# Shaping a nanobody for Immunity protein 50

An isoleucine surrounded by acidic loop residues marks this site on Immunity protein 50 of a polymorphic toxin system, from Chitinophaga. Neighbouring strands add glutamates and hydrophobic side chains.

Target sequence: MLYIDKNEGLINYLSGKYSLISSKLYRMDIYNDAKSDLIVDLYFELLYTPVNSRIKLTFTEIEEYSFYHHRSNYFYNVERLKFLRKDNFMYLSIDPYDEDQNISIEDRDFILSKNVEGYFI

Starting nanobody: QVQLVESGGGLVQAGGSLRLSCAVSGRTSSIRFIGWFRQAPGKEREFVAGIRWRAGIAYVADSAKGRFTISRDNAKNSVYLQMDSLKPEDTALYYCAAYVRPSGPIRAVSGSFDYWGQGTQVTVSS

This is the structural model for those sequences.
């Protein structure tokens, strides 16, 4: 694994020329660490990069997450994205309500945490 | 087991400001989100603004963006709605409400909220 960055640095790295838009979420791990703290790992495959095409995001100090799937939906293709910092929290939505770069209560498939780290895998 | 009491409503001229308060008591540890809703005569209750209870993250509806600010006073278990640049269209009965459901994402619709205050009237004259 090659470390990318964390928190706001990671958000900036992935919201410029590198973006999770047009990626596929292909794996989600939800588990506890040795201290029984909740961890969520999200695994993305980038469509348009010939090298380092897979990214893992690790979320810790999670405040809330919500992911929903129904079989009539397509797989988790990321067509729109919000990845931003709000106060002391990092926020990712892979099914946002709109393309406004503000958190919305109507956003779906989201995770809100104090920390996120990114890795090429 | 959660009680909510609104205050701070009144009559104000267009362009003016009001600050609404929501005093929250009872089993506050179960609260996930406090929302402000409003209802004008003949209309349904609509979400105006809300705040995640623990995290303090604020959300404002499109109709109120740039004009209304929601905040929480941690010491007083109170939530405030600062309303600036008021318009006659803001005239409504304003409710605060608590979301305590343990699972699923918060939905900014009145039917999803478990506890309600009695409301405080806001009247904006031209």
């Amino acid at each position: 694994m090659l470390y990318i960055d964390k928190n706001e640095g990671l958000i900036n790295y992935l919201s410029g020329k590198y973006s999770l838009i047009s990626s596929k979420l292909y794996r989600m791990d939800i588990y506890n660490d040795a201290k029984s703290d909740l961890i969520v790992d999200l695994y993305f495959e980038l469509l348009y990069t010939p090298v380092n095409s897979r990214i893992k995001l690790t979320f810790t100090e999670i405040e809330e997450y919500s992911f929903y799937h129904h079989r009539s939906n397509y797989f988790y293709n990321v067509e729109r994205l919000k990845f931003l910092r709000k106060d002391n929290f990092m926020y990712l939505s892979i099914d946002p309500y709109d393309e406004d770069q503000n958190i919305s209560i109507e956003d779906r498939d989201f995770i809100l945490s104090k920390n996120v780290e990114g890795y090429f895998i | 087991q959660v009680q909510l009491v609104e205050s701070g409503g009144g009559l104000v001229q267009a362009g003016g400001s009001l600050r609404l308060s929501c005093a929250v008591s009872g089993r506050t540890s179960s609260i996930r989100f406090i929302g402000w809703f409003r209802q004008a005569p003949g209309k349904e209750r609509e979400f105006v603004a809300g705040i995640r209870w623990r995290a303090g993250i604020a959300y404002v509806a499109d109709s109120a963006k740039g004009r209304f600010t929601i905040s929480r006073d941690n010491a007083k278990n109170s939530v405030y709605l600062q309303m600036d640049s008021l318009k006659p269209e803001d005239t409504a009965l304003y409710y605060c409400a608590a979301y305590v459901r343990p699972s699923g994402p918060i939905r900014a619709v009145s039917g999803s909220f478990d506890y309600w205050g009695q409301g405080t009237q806001v009247t904006v004259s031209s």

The structures and binding effects described here, however plausible, are computed predictions and have not been measured. Every change is to the binder, and each mutant is built from and compared with the working design, the best so far. Numbering is sequential along each chain, with no antibody scheme.

## 1. Three changes in CDR2 and CDR3

Problem: In your opinion, do Arg52 to Lys, Ile57 to Leu and Ile106 to Ser together push predicted affinity up or down?

Solution: Far down. Originally, Arg52 forms a salt bridge with target Glu64, Ile57 lies against target Lys86, Asp87 and Phe89, and Ile106 meets target Ile105. The mutant has no reliable pose, and no single change can be blamed.

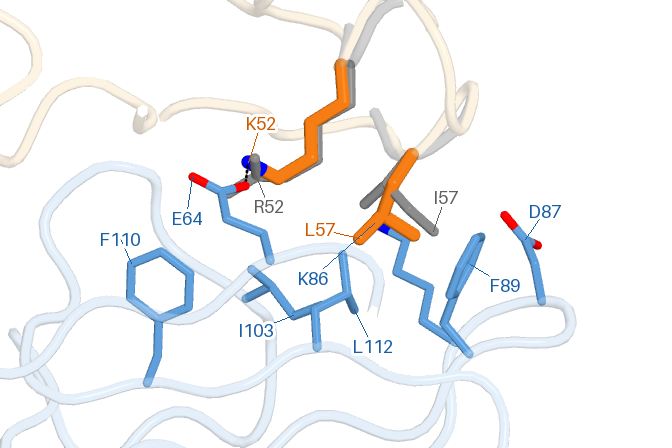
Ile57 to Leu and Arg52 to Lys near target Glu64, Lys86 and Phe89, with old side chains gray, new ones orange and target residues blue. Throughout, dashed lines are the polar contacts of just the one model drawn; the discussion ignores those that don't recur across predictions.

## 2. Three changes in CDR2

Problem: Might a mutant combining Arg52 to Tyr, Ile57 to Tyr and Tyr59 to Val be expected to bind more poorly?

Solution: Yes, far poorer binding is expected, with no dependable pose. Position 52 loses its charge, 57 gains bulk, and 59 loses the ring covering target Ile103, Ser104 and Ile105. Any of these could contribute.

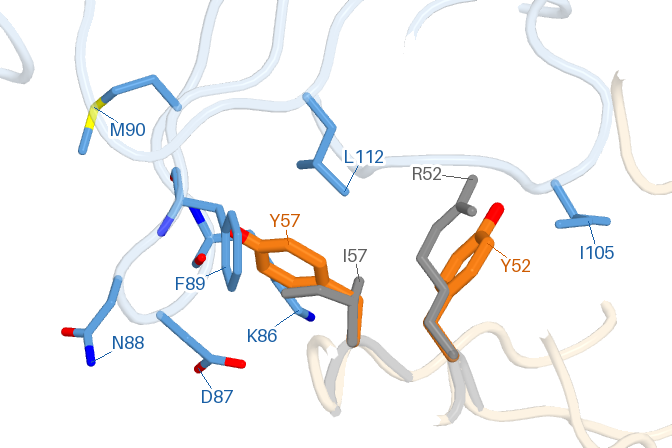
Ile57 to Tyr and Arg52 to Tyr, laid onto the earlier design's pose, near target Lys86, Phe89 and Leu112.

## 3. Position 110

Problem: What verdict would you give Ser110 to Ala?

Solution: Neutral; predicted binding is flat. Neither side chain at this CDR3 position keeps steady contact with the target, so the hydroxyl seems dispensable. The starting design remains the working design.

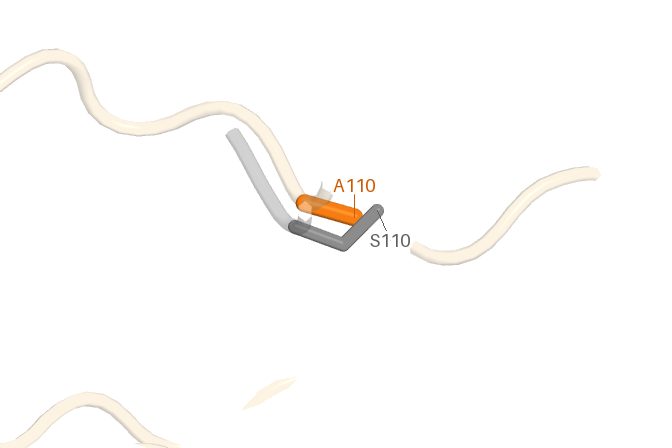
Ser110 to Ala, with no target residue in range.

## 4. Positions 55, 106 and 109

Problem: Can I order Ala55 to Ile, Ile106 to Pro and Val109 to Thr together without worrying about losing binding?

Solution: Yes, binding is predicted to improve, and all three carry forward. In CDR2, Ile55 meets target Glu63 and Phe89 as alanine did, but offers more hydrophobic surface. In CDR3, Pro106 only grazes target Ile105, where isoleucine packed, and position 109 still has no steady contact.

Elsewhere, binder Phe47 gains contact with target Ile105, and binder Pro105 with target Phe110. Binder Ala108 trades its packing on target Ile105 for a backbone hydrogen bond to target Glu106. Better filling or a stiffer loop might help, but the credit cannot be divided.

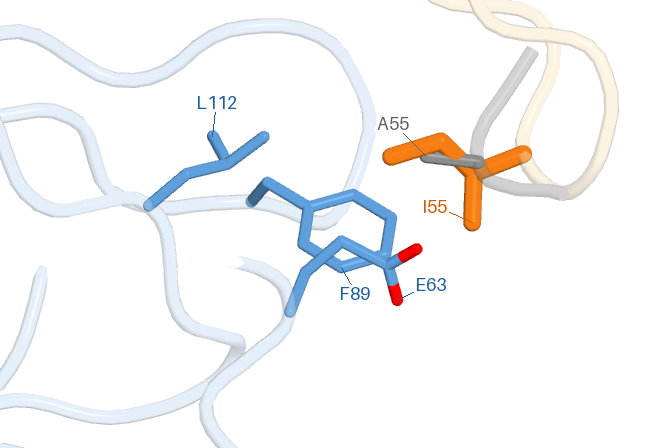
Ala55 to Ile beside target Glu63, Phe89 and Leu112.

## 5. Position 28

Problem: Would the Thr28 to Ile mutant bind less well than the working design?

Solution: No, it is predicted to bind about as well. This CDR1 position has no lasting target contact with either side chain, so the change is left behind.

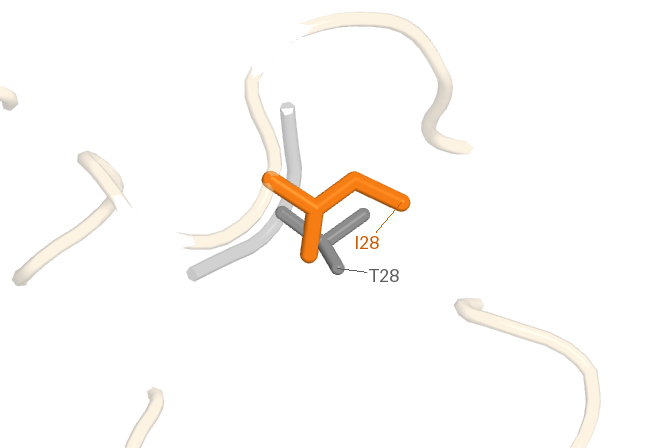
Thr28 to Ile, with no target residue nearby.

## 6. Position 113

Problem: Which way do you think Phe113 to Trp moves affinity?

Solution: Up, in the prediction, and Trp113 joins the working design. Phenylalanine at this CDR3 position has no steady contact, whereas the larger indole brushes target Ile105. Binder Phe33 meanwhile loses its packing on that isoleucine, so the contacts do not clearly explain the gain.

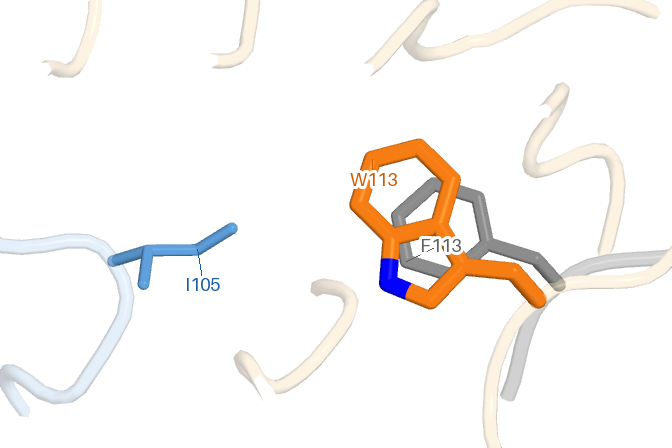
Phe113 to Trp beside target Ile105.

## 7. Position 57

Problem: Might the Ile57 to Pro mutant be expected to bind more poorly?

Solution: Yes, much poorer binding is expected. Isoleucine rests against target Lys86, Asp87 and Phe89, while the mutant finds no convincing pose. Proline has less reach, restricts the backbone and lacks an amide hydrogen, which may disrupt this part of CDR2.

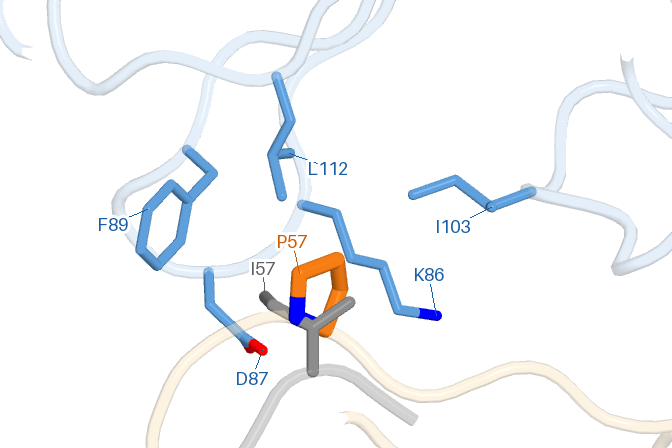
Ile57 to Pro near target Lys86, Asp87 and Phe89.

## 8. Position 57 again

Problem: What is your verdict on Ile57 to Leu alone?

Solution: Favourable; predicted binding goes up, and Leu57 is kept. Leucine still meets target Lys86 and Asp87 but exchanges target Phe89 for Leu112. Binder Ala58 also gains a backbone hydrogen bond to target Lys86. Moving the side chain's branch point outward may let the backbone settle closer. The first mutant included this change too, showing how a combination can mask a useful substitution.

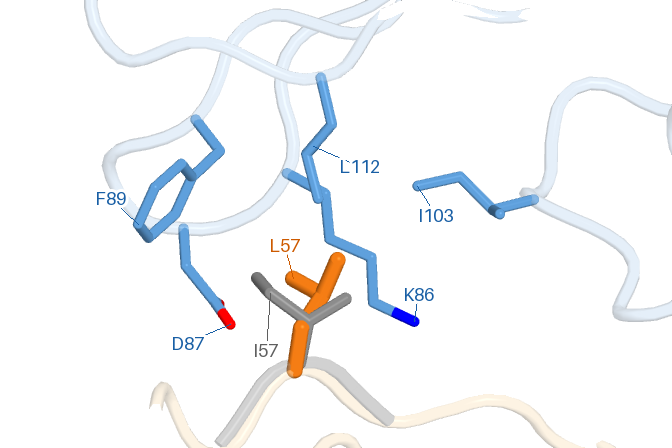
Ile57 to Leu near target Lys86, Asp87, Phe89 and Leu112.

## 9. Position 101

Problem: Can I order Arg101 to Gly without fear of losing binding?

Solution: Yes, predicted binding holds steady, though the change is not adopted. Neither residue at this CDR3 position engages the target consistently, so the charge seems to add little despite the acidic site.

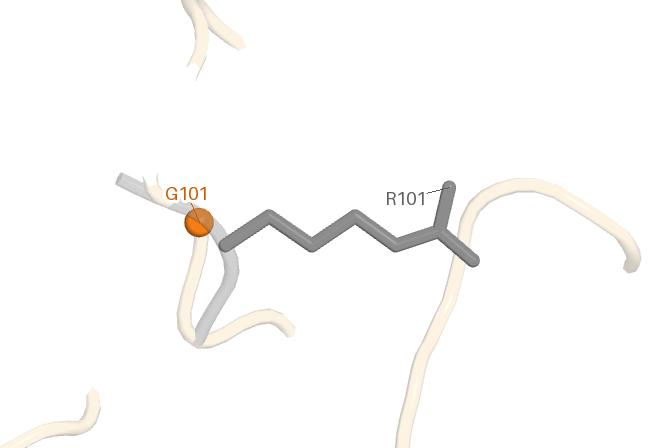
Arg101 to Gly, with no target residue in range.

## 10. A change in each CDR

Problem: Would a mutant with Phe33 to Leu, Leu57 to Asp and Arg107 to Pro bind less well than the working design?

Solution: Yes, far less well by prediction, and without a reliable pose. Beforehand, Phe33 skims target Glu64, and Arg107 rests on target Glu106 near the like-charged target Arg108. Asp57 would replace hydrophobic packing with a negative charge beside target Asp87. That is a plausible cause, but it is not isolated here.

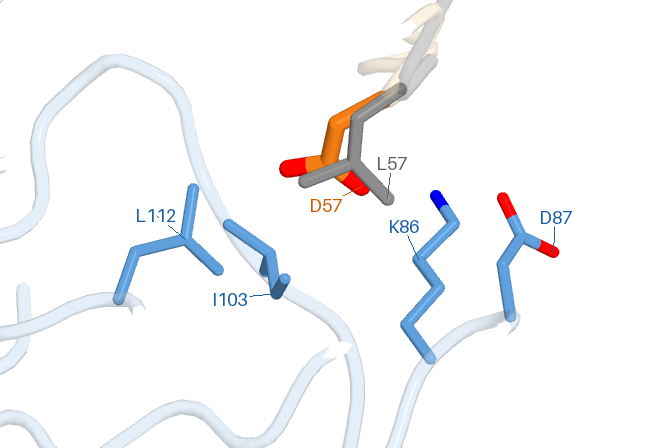
Leu57 to Asp, laid onto the earlier design's pose, near target Lys86, Asp87 and Leu112.

## 11. Position 28 again

Problem: Would you say Thr28 to Ile raises or lowers affinity in the present working design?

Solution: Neither, the prediction suggests. Both side chains again lack a steady target partner, leaving the added hydrophobic surface unused.

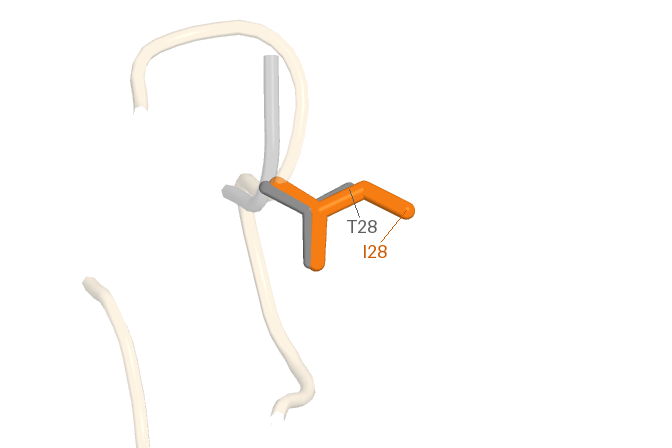
Thr28 to Ile, with no target residue close enough to draw.

## 12. Position 110 again

Problem: Might Ser110 to Ala now be expected to weaken binding?

Solution: No; predicted binding is similar. Neither serine nor alanine makes lasting contact with the target, and the serine stays.

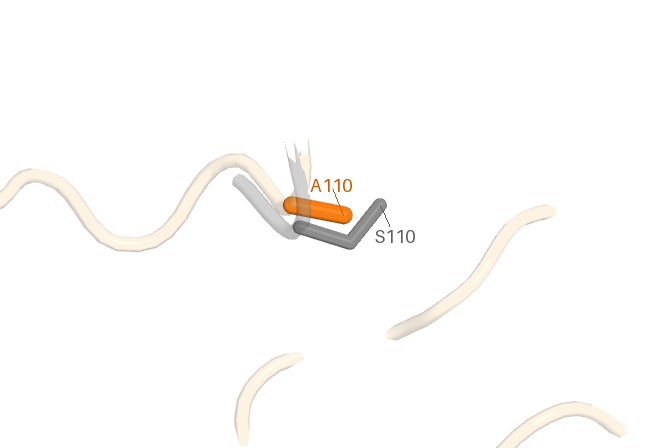
Ser110 to Ala, with no target residue nearby.

## 13. Position 105

Problem: How would you judge Pro105 to Thr?

Solution: Unfavourable; predicted binding goes down, so proline stays. Both residues lie against target Phe110, so the contacts alone do not explain the drop. Proline may hold CDR3 in shape, or suit the aromatic ring better than polar threonine does.

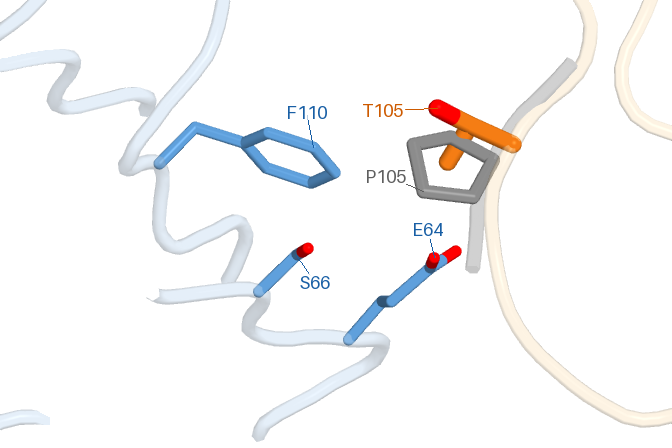
Pro105 to Thr near target Glu64, Ser66 and Phe110.

## 14. Position 52

Problem: Can I order Arg52 to Glu without risking binding?

Solution: No, predicted binding drops sharply. Arginine forms a salt bridge with target Glu64 and lies against target Leu112, while the mutant has no trustworthy pose. Glutamate probably turns attraction into repulsion. The earlier lysine and tyrosine mutants also fare badly, consistent with a need for arginine itself, although both carry other changes.

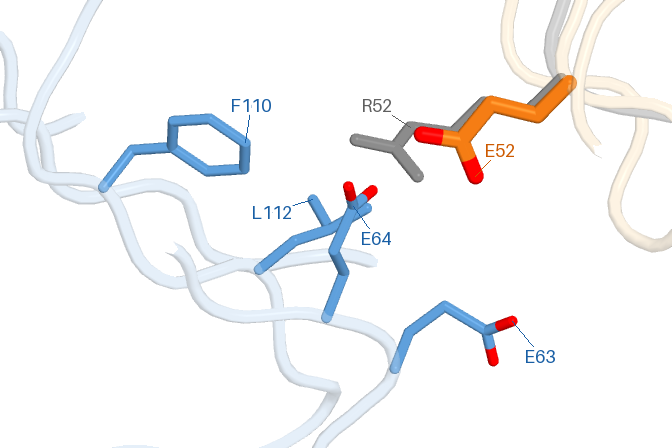
Arg52 to Glu near target Glu63, Glu64 and Leu112.

## 15. Position 111

Problem: Would the Gly111 to Ser mutant bind less well than the working design?

Solution: No, about as well in the model. CDR3 seems to tolerate the small side chain, but neither residue holds a target contact, and glycine is retained.

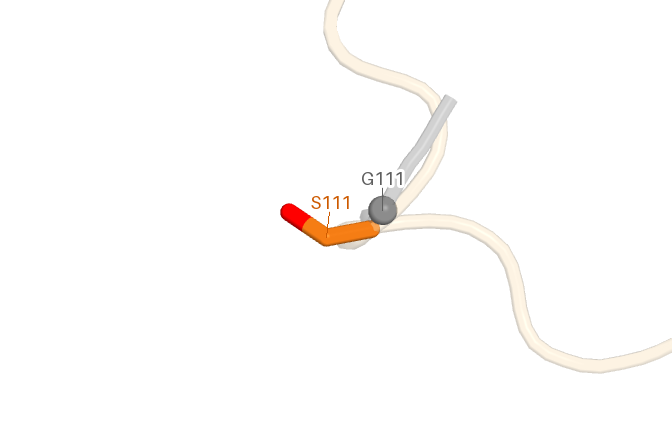
Gly111 to Ser, with no target residue in range.

## 16. Position 103

Problem: What is your view: does Ser103 to Gly push affinity up or down?

Solution: Neither direction, as modelled, so serine remains. This CDR3 position has no steady contact before or after. Binder Arg107 loses its packing on target Glu106, suggesting that this contact matters little.

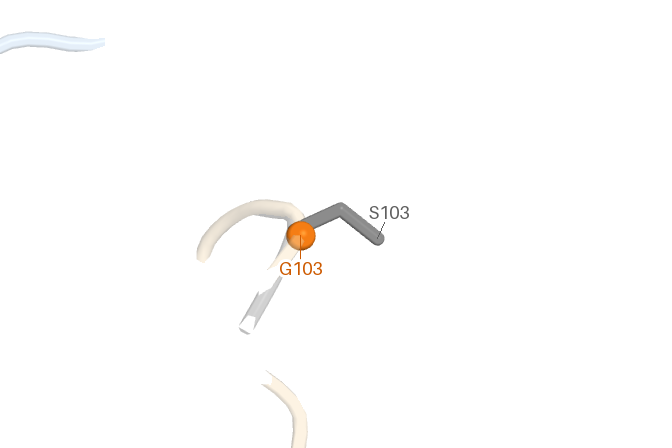
Ser103 to Gly, with no target residue nearby.

## 17. Position 59

Problem: Might the Tyr59 to Gln mutant be expected to bind more poorly?

Solution: Yes, poorer binding is expected, and tyrosine stays. Its ring in CDR2 spans target Ile103, Ser104 and Ile105, whereas glutamine reaches only Ile103. Binder Arg107 again loses target Glu106, but that costs little in the previous mutant, making the missing ring the likelier cause.

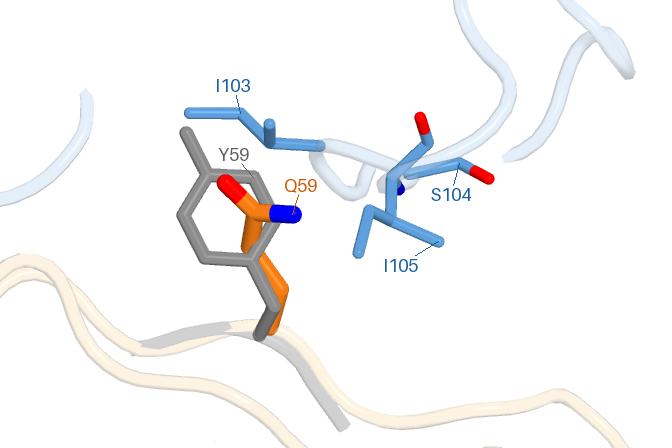
Tyr59 to Gln beside target Ile103, Ser104 and Ile105.

## What the target wants

The best design comes from mutant 8 and combines Ala55 to Ile, Ile57 to Leu, Ile106 to Pro, Val109 to Thr and Phe113 to Trp. It is predicted to bind far better than the start, with moderate confidence in the interface.

Final sequence: QVQLVESGGGLVQAGGSLRLSCAVSGRTSSIRFIGWFRQAPGKEREFVAGIRWRIGLAYVADSAKGRFTISRDNAKNSVYLQMDSLKPEDTALYYCAAYVRPSGPPRATSGSWDYWGQGTQVTVSS

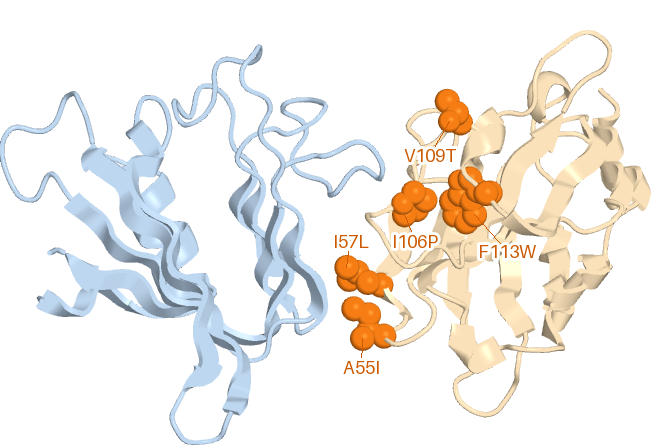
The final complex, with the target pale blue, the binder pale orange and side chains that differ from the start as orange spheres.

The predictions favor positive charge facing the target's strand glutamates: binder Arg32 and Arg52 pair with Glu64, and Arg54 with Glu63. Of these, only Arg52 is tested. Binder Lys65 adds a salt bridge to target Asp100.

They also favor well-fitted hydrophobic packing. Binder Leu57 suits the surface around target Lys86 and Leu112, alongside the backbone hydrogen bond from binder Ala58. Binder Ile55 covers target Phe89, though its benefit is not isolated. The target's Ile103 to Ile105 stretch prefers a broad ring at binder position 59, with binder Phe47 and Pro106 also meeting Ile105. Proline is favored at binder position 105, against target Phe110, and tryptophan at 113 for less clear reasons.

The changes tried at binder positions 28, 101, 103, 110 and 111 offer no predicted gain. The predictions argue against an acid at 52, proline at 57, glutamine at 59 and threonine at 105.